User: The target is a zonular occludens toxin domain-containing protein from Neisseria meningitidis: MITLITGVPGSGKTLSVVSDLAKKINNEWKDRKIFIEGIPELTIETTPIPEGHSINDMHVWLQYPENNGSVVIIDEAQNVFPPRSPAVKAPPLVEWLHVHRHSGIDIILITQMPQRIDKHVRDLVGAHYHIHKTPLGIFMRYFWDYCANNPRSEFANARPKSISWIKGVRAL

The starting design is a 65-residue minibinder: MSEVDAENFDPEEFAKKYRKDNPGPISEKEVEEFFKELEGMPFSDEEKEKLKKLALLLLKFSEEQ

Modelled complex:
Amino acid sequence: MITLITGVPGSGKTLSVVSDLAKKINNEWKDRKIFIEGIPELTIETTPIPEGHSINDMHVWLQYPENNGSVVIIDEAQNVFPPRSPAVKAPPLVEWLHVHRHSGIDIILITQMPQRIDKHVRDLVGAHYHIHKTPLGIFMRYFWDYCANNPRSEFANARPKSISWIKGVRAL
Amino acid sequence: MSEVDAENFDPEEFAKKYRKDNPGPISEKEVEEFFKELEGMPFSDEEKEKLKKLALLLLKFSEEQ
């Protein structure tokens, strides 16, 4: 499944993903390989991308049998899936995403707003979280089971809505 | 990260847990900015009242110490 995480800079979108990873890696993801792109200085043990490859050819190496059921987390996902003109043919990686949904692969994309991402990829999103940090350091989280292409016009349809905090958030 | 449903939380319980994790002071200015942002947020009147109560509890706890 493709999950999209959106929010402005400083909203806690990356922090939310890292916090969830820290919980899941010892529980529901304990037997899954975790590949991460674009989160520097992460202390959580993850699987390195195979030598001679990059995130841009993940459709090649995610098909290796040893990588079945992997999780891929991509921060600044517009660097991998930039928007393109509708008249331009989808790259092989984007075309592969359509088939991957039967392989047990989960992909988590982090970006500022949905329009930063290729429309074909946005159409494949099965879960969208938008994150907002308040002046009190409390985070608001909005969920859609689709890509809310303009979150501000879709807030009324967000269900559930949640509030959260992180230890030490006010010291940052 | 600790998380609760916006429709179904206890403001007093949230405030106590938040303060334990984040003991720094809360200012009246921060509460005023929070109230202003809250007006434009897509929450029910009941949810907004709970969030306002939460903010006032955080301010009260900050001032009592």

Where does it sit?

Advisor: Its N-terminal segment pairs, backbone to backbone, with target Lys161, Ile163 and Trp165. Its helices and loops cover target Leu136, Ile138 and Met140 and reach the target loop ending at Arg170. All structures and outcomes here are computed, not measured. Each step makes replacements in the incumbent, the best binder so far, and is judged against it.

User: Is the Glu3Ile version a better binder than the start?

Advisor: Yes, it is predicted to be better and becomes the incumbent. In the binder's strand, Glu3 forms a salt bridge with target Arg141 and a hydrogen bond with target Ser162. Isoleucine gives up both and rests against target Arg141 and Ser164. Its branched, strand-favoring shape may matter more than those polar links.

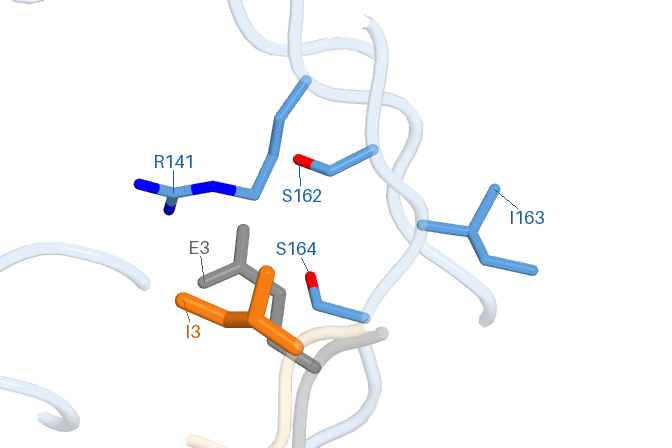
Glu3Ile beside target Arg141, Ser162 and Ser164, with the old side chain gray, the new one orange and the target residues blue. These views use one predicted model apiece and draw its polar contacts as dashes; the text follows the consensus of the predictions, so the two can differ.

User: If we make Glu7Asp + Val31Ile + Pro42Ile, do we lose predicted affinity?

Advisor: Yes, predicted affinity falls sharply. Asp7 grazes target Arg159, Ile31 meets target Leu136 more fully, and loop residue 42 trades target Tyr142 for Ala156 while keeping Phe155. These modest changes do not explain the loss.

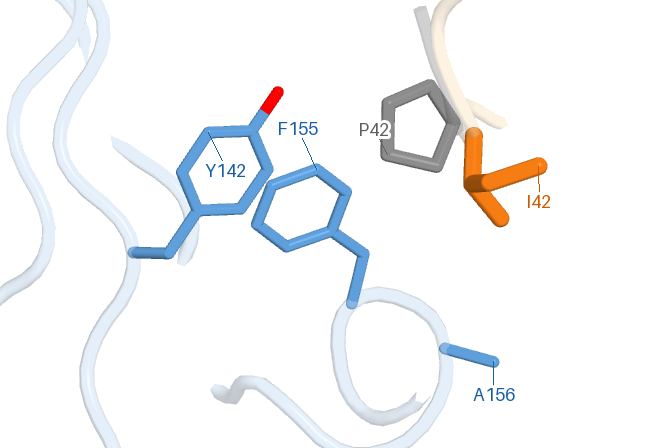
Pro42Ile near target Tyr142, Phe155 and Ala156.

User: How's binding affected by Ala6Leu + Phe14Gln + Leu51Gly?

Advisor: Negatively, in the prediction. Leu6 adds contact with target Ile163, but helix residues 14 and 51 both lose it, and also let go of target Ile138 and Met140, respectively. Uncovering this hydrophobic patch is a plausible cause.

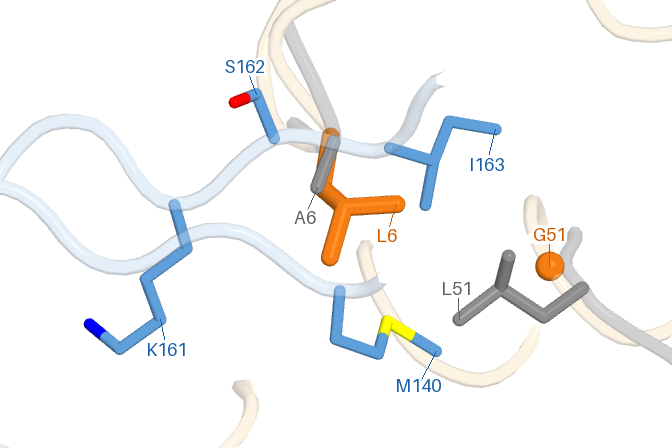
Ala6Leu + Leu51Gly near target Met140, Lys161 and Ile163.

User: Rate Lys17Arg: helps, hurts, or neutral?

Advisor: Neutral, as modelled, so lysine stays. Both long, positive side chains lie against target Trp165 from the first helix.

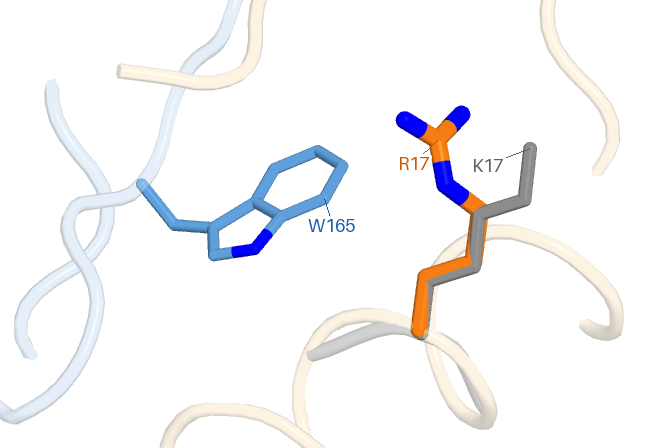
Lys17Arg beside target Trp165.

User: Is the Met1Tyr + Ser2Ile + Phe34Met variant expected to bind more tightly than the incumbent?

Advisor: No, it is expected to bind far less tightly. Tyr1 loses target Ser16, Arg141 and Ser164, Ile2 keeps target Trp165, and Met34 loses target Met140. Binder Asn22 also loses hydrogen bonds to the target loop, so the damage may extend beyond the replaced positions.

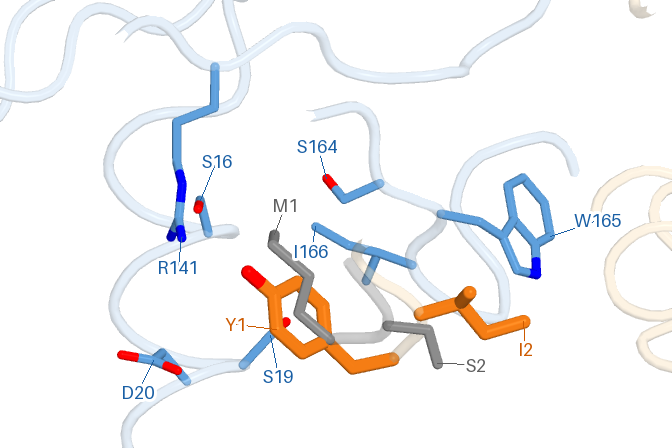
Met1Tyr + Ser2Ile near target Ser19, Trp165 and Ile166.

User: Does Asp5Glu + Phe9Val + Tyr18Ala make a better binder?

Advisor: No, the two are predicted to be on par, and the incumbent stays. Glu5 reaches target Pro160, and Val9 still meets target Ile163. Ala18 keeps only target Trp165, dropping target Ile138, Arg170 and a hydrogen bond to Leu136. The tyrosine seems dispensable, unless the other replacements compensate.

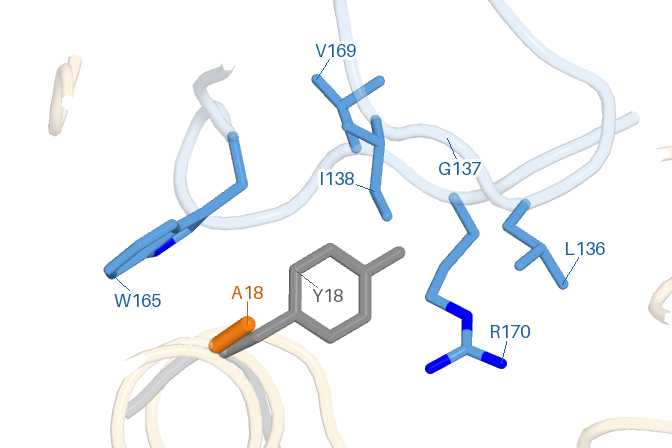
Tyr18Ala near target Leu136, Ile138, Trp165 and Arg170.

User: Would Met1His + Phe9Glu + Phe14Tyr cost us computed affinity?

Advisor: Yes, computed affinity drops steeply. His1 and Glu9 have no stable target contacts, Tyr14 loses target Ile138, and binder Ala6 loses its backbone bond to target Lys161. A charge at position 9 probably suits the nonpolar target Ile163 poorly, though that replacement is not isolated.

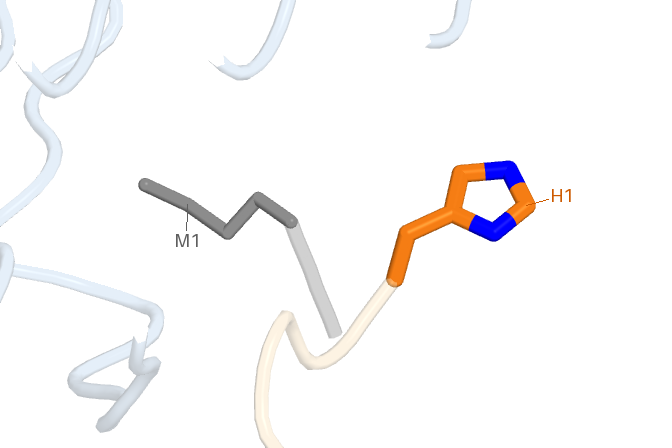
Met1His, with the old binder overlaid on the new pose and no target residue near enough to draw.

User: What does Asp5Ala + Ala6Ile + Phe9Val do to binding?

Advisor: Very little is predicted to change, so none is kept. Ala5 remains peripheral, Val9 retains target Ile163, and Ile6 adds target Ser162 and Ile163. Lost hydrophobic contacts at binder Val4 and Leu54 may offset that gain.

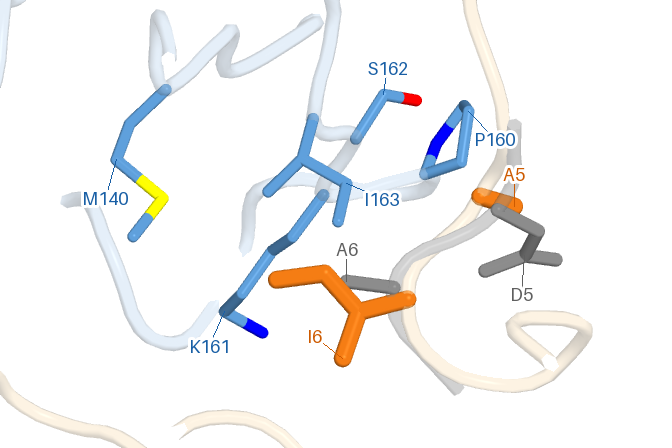
Asp5Ala + Ala6Ile along target Pro160 through Ile163.

User: Does Ser2Asn + Lys17Gly + Phe34Tyr help, hurt, or neither?

Advisor: It helps predicted binding, and all three carry forward. Asn2 preserves the backbone bond to target Trp165, which Gly17 now only skims. In the second helix, Tyr34 keeps target Thr134 and Leu136 but loses Met140, while binder Phe14 gains target Ser164. The contacts offer no clear reason for the improvement.

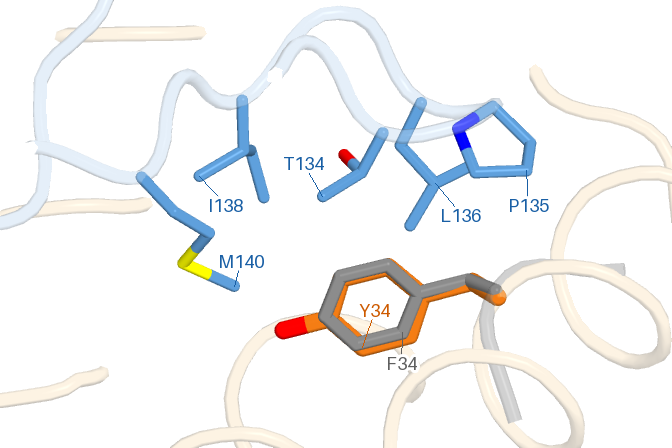
Phe34Tyr near target Thr134, Leu136 and Met140.

User: Is modelled binding tighter with Val4Pro + Asn22Leu + Ile26Tyr?

Advisor: No, it is modelled as much weaker. Proline has no backbone NH, and residue 4 loses its strand hydrogen bond to target Ile163. Leucine cannot reproduce Asn22's hydrogen bonds to the backbone of target Ile166, Gly168 and Val169. These losses likely outweigh Tyr26's new bond to target Leu136.

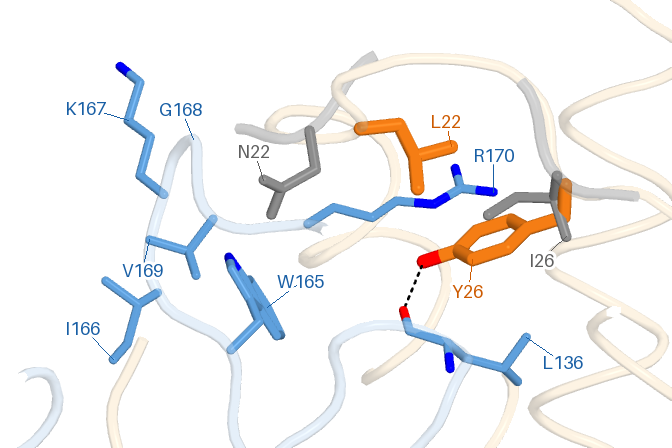
Asn22Leu + Ile26Tyr near target Leu136 and Trp165 through Arg170.

User: Is the Tyr18Arg + Asn22Ile + Tyr34His version better than the incumbent?

Advisor: No, it is predicted to be a far poorer binder. Arg18 retains only target Trp165, while His34 keeps target Thr134 and Leu136. Ile22 forfeits the bonds to the target loop, again suggesting that a polar amide matters there, although the three effects cannot be separated.

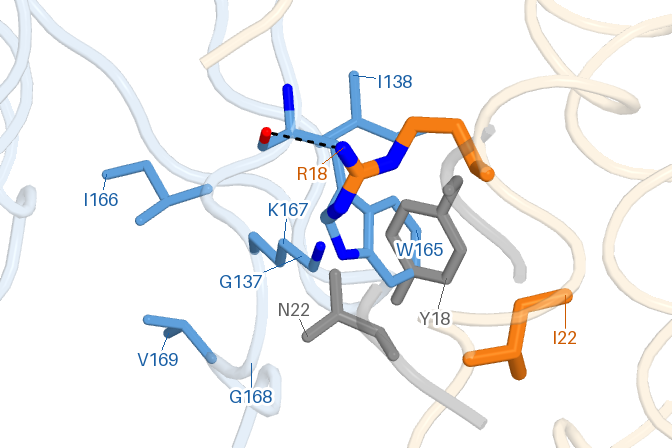
Tyr18Arg + Asn22Ile near target Ile138 and Trp165 through Val169.

User: With Tyr18Ser + Tyr34Ala + Leu54His, do we lose expected affinity?

Advisor: Yes, a large loss is expected. Ser18 holds only target Trp165, Ala34 loses target Thr134, and His54 puts a polar ring against target Ile138. Binder Asn2 also loses its backbone bond to target Trp165. Thinning the hydrophobic cover from all three helices at once may be responsible.

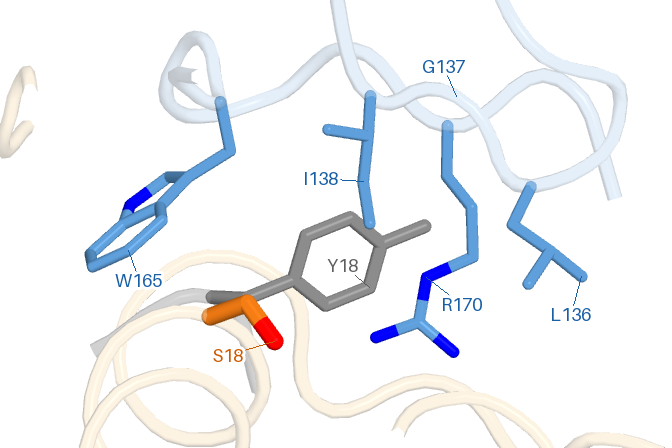
Tyr18Ser near target Leu136, Ile138 and Trp165.

User: How does binding respond to Asn2Trp + Asp5Tyr + Ile26Gln?

Advisor: Very negatively, as computed. Trp2 touches target Trp165 but loses the backbone bond, and Gln26 leaves target Leu136 and Arg170. Tyr5 gains target Pro160, apparently too little to make up for looser strand pairing and lost loop contacts.

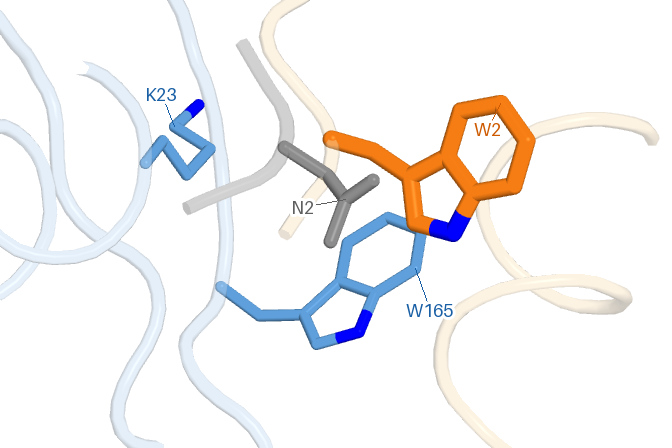
Asn2Trp near target Lys23 and Trp165.

User: Rate Glu30Leu: helpful, harmful, or neutral?

Advisor: Neutral in the prediction, so glutamate stays. This second-helix position swaps a salt bridge with target Arg170 for nonpolar contact with target Ala171, suggesting that the charge pair is not essential.

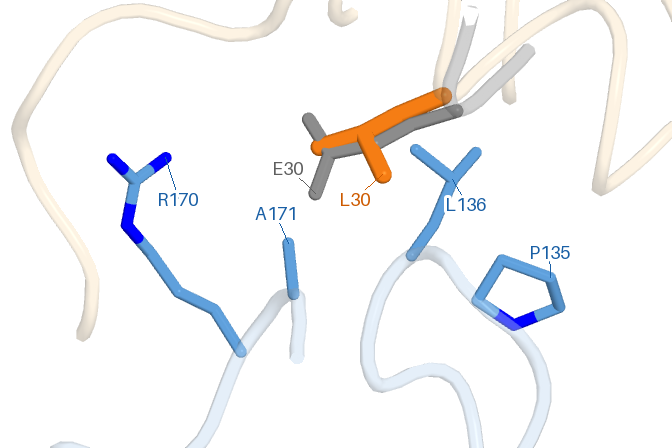
Glu30Leu near target Arg170 and Ala171.

User: Should the Met1Gln + Asp5Asn + Tyr18Leu variant be expected to bind more tightly?

Advisor: Yes, tighter binding is predicted, making it the incumbent. Gln1 gives up methionine's contacts, including target Ser16 and Ile166, and merely brushes target Trp165. Asn5 stays peripheral, and Leu18 keeps only target Trp165. Binder Val31 and Tyr34 gain target Leu136 and Pro135, respectively, but with so much lost, the contacts do not readily explain the result.

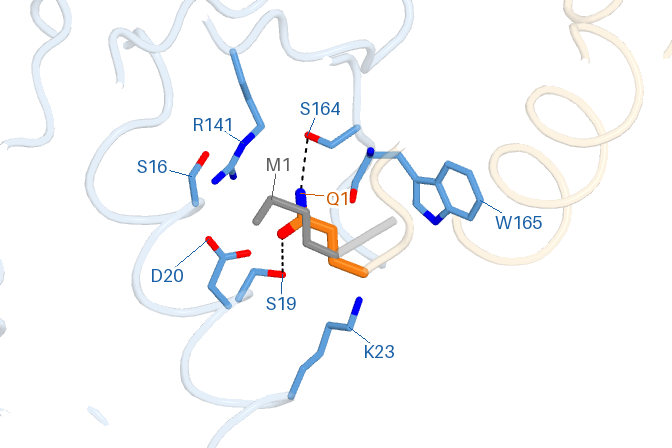
Met1Gln near target Ser16, Ser19, Lys23 and Trp165.

User: Does Pro42Asp give a better binder?

Advisor: No, they are computed to be level, and proline remains. Aspartate keeps target Phe155 and exchanges contact with target Tyr142 for a hydrogen bond to the backbone of target Ala156, seemingly an even trade.

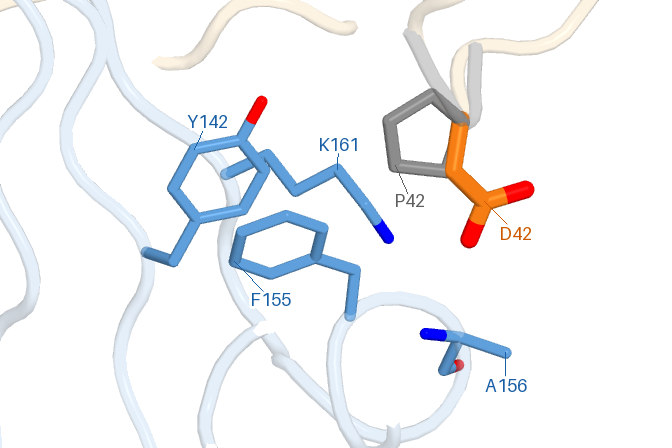
Pro42Asp near target Tyr142, Phe155 and Ala156.

User: If we make Gln1Met + Gly24Thr + Glu30Leu, does predicted affinity fall?

Advisor: No, predicted affinity holds, and the incumbent stays. Positions 1 and 24 hardly reach the target either way. Leu30 meets target Leu172 in place of the salt bridge to Arg170, which again looks expendable.

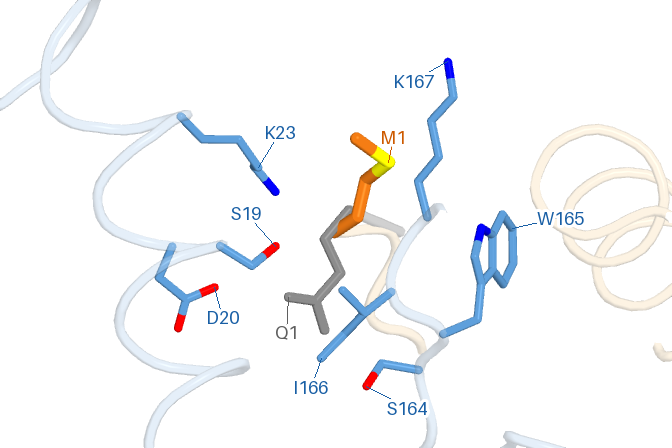
Gln1Met near target Ser19, Lys23 and Trp165.

User: How's binding affected by Ala6Val + Phe43Tyr + Ala55Gly?

Advisor: Positively, by prediction, and this becomes the incumbent. Val6 keeps its backbone bond to target Lys161 and adds nonpolar contact with target Ile163. Loop residue Tyr43 still lies against target Met140 and Lys161 and, now bearing a hydroxyl, hydrogen-bonds to target Tyr142. Gly55 remains marginal. Either new contact could contribute.

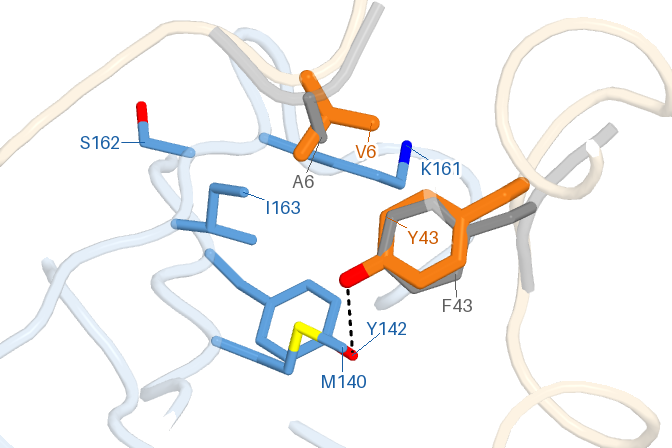
Ala6Val + Phe43Tyr near target Met140, Tyr142, Lys161 and Ile163.

User: Does Gly17Val + Pro25Trp + Ile26Trp help, hurt, or neither?

Advisor: It hurts modelled binding. Val17 engages target Trp165, Trp25 keeps the backbone bond to target Arg170, and Trp26 lies against target Leu136 and Arg170, hydrogen-bonding to the former. However, binder Phe14, Asn22 and Val31 lose contacts. Adjacent bulky rings may unsettle the surrounding fit.

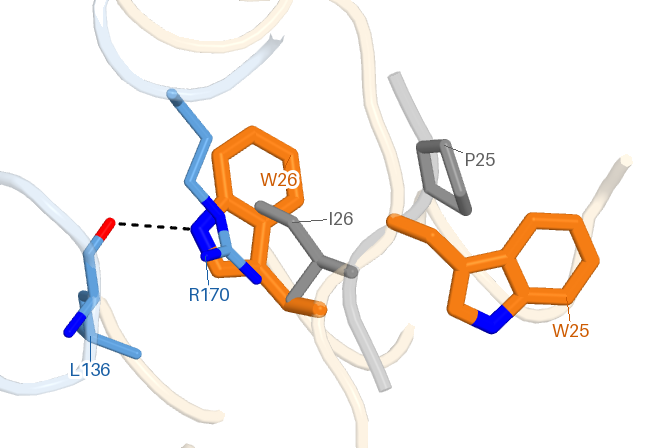
Pro25Trp + Ile26Trp near target Leu136 and Arg170.

User: Which design is best overall?

Advisor: The one carrying Met1Gln + Ser2Asn + Glu3Ile + Asp5Asn + Ala6Val + Lys17Gly + Tyr18Leu + Phe34Tyr + Phe43Tyr + Ala55Gly, predicted to bind far better than the start: QNIVNVENFDPEEFAKGLRKDNPGPISEKEVEEYFKELEGMPYSDEEKEKLKKLGLLLLKFSEEQ

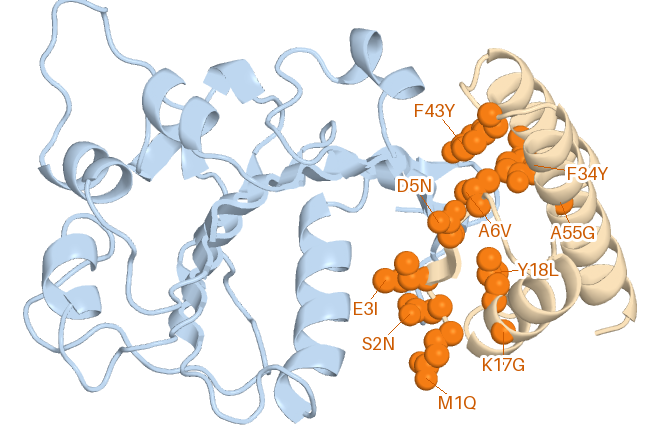
The final complex, with the target pale blue, the binder pale orange and side chains that differ from the start as orange spheres.

User: What does this target want from a binder?

Advisor: The predictions favor backbone pairing from binder positions 2, 4 and 6 to target Trp165, Ile163 and Lys161, with branched nonpolar side chains at 3, 4 and 6. Only Ile3 shows a benefit in isolation; the other preferences are largely inferred from grouped replacements.

They also favor hydrophobic cover of target Ile138, Ile163 and Trp165 by binder positions 9, 14, 18, 51 and 54. Around that core, they favor asparagine at 22 to bond with the target loop's backbone, tyrosine at 34 over target Thr134 and Leu136, and tyrosine at 43 to reach target Tyr142. Binder positions 1, 5, 17 and 30 appear more tolerant.

The changes to avoid, judging from the poorer predictions, are proline in the paired strand, nonpolar residues at 22, polar residues at 9, 14 or 54, glycine at 51, and paired bulky rings at 25 and 26.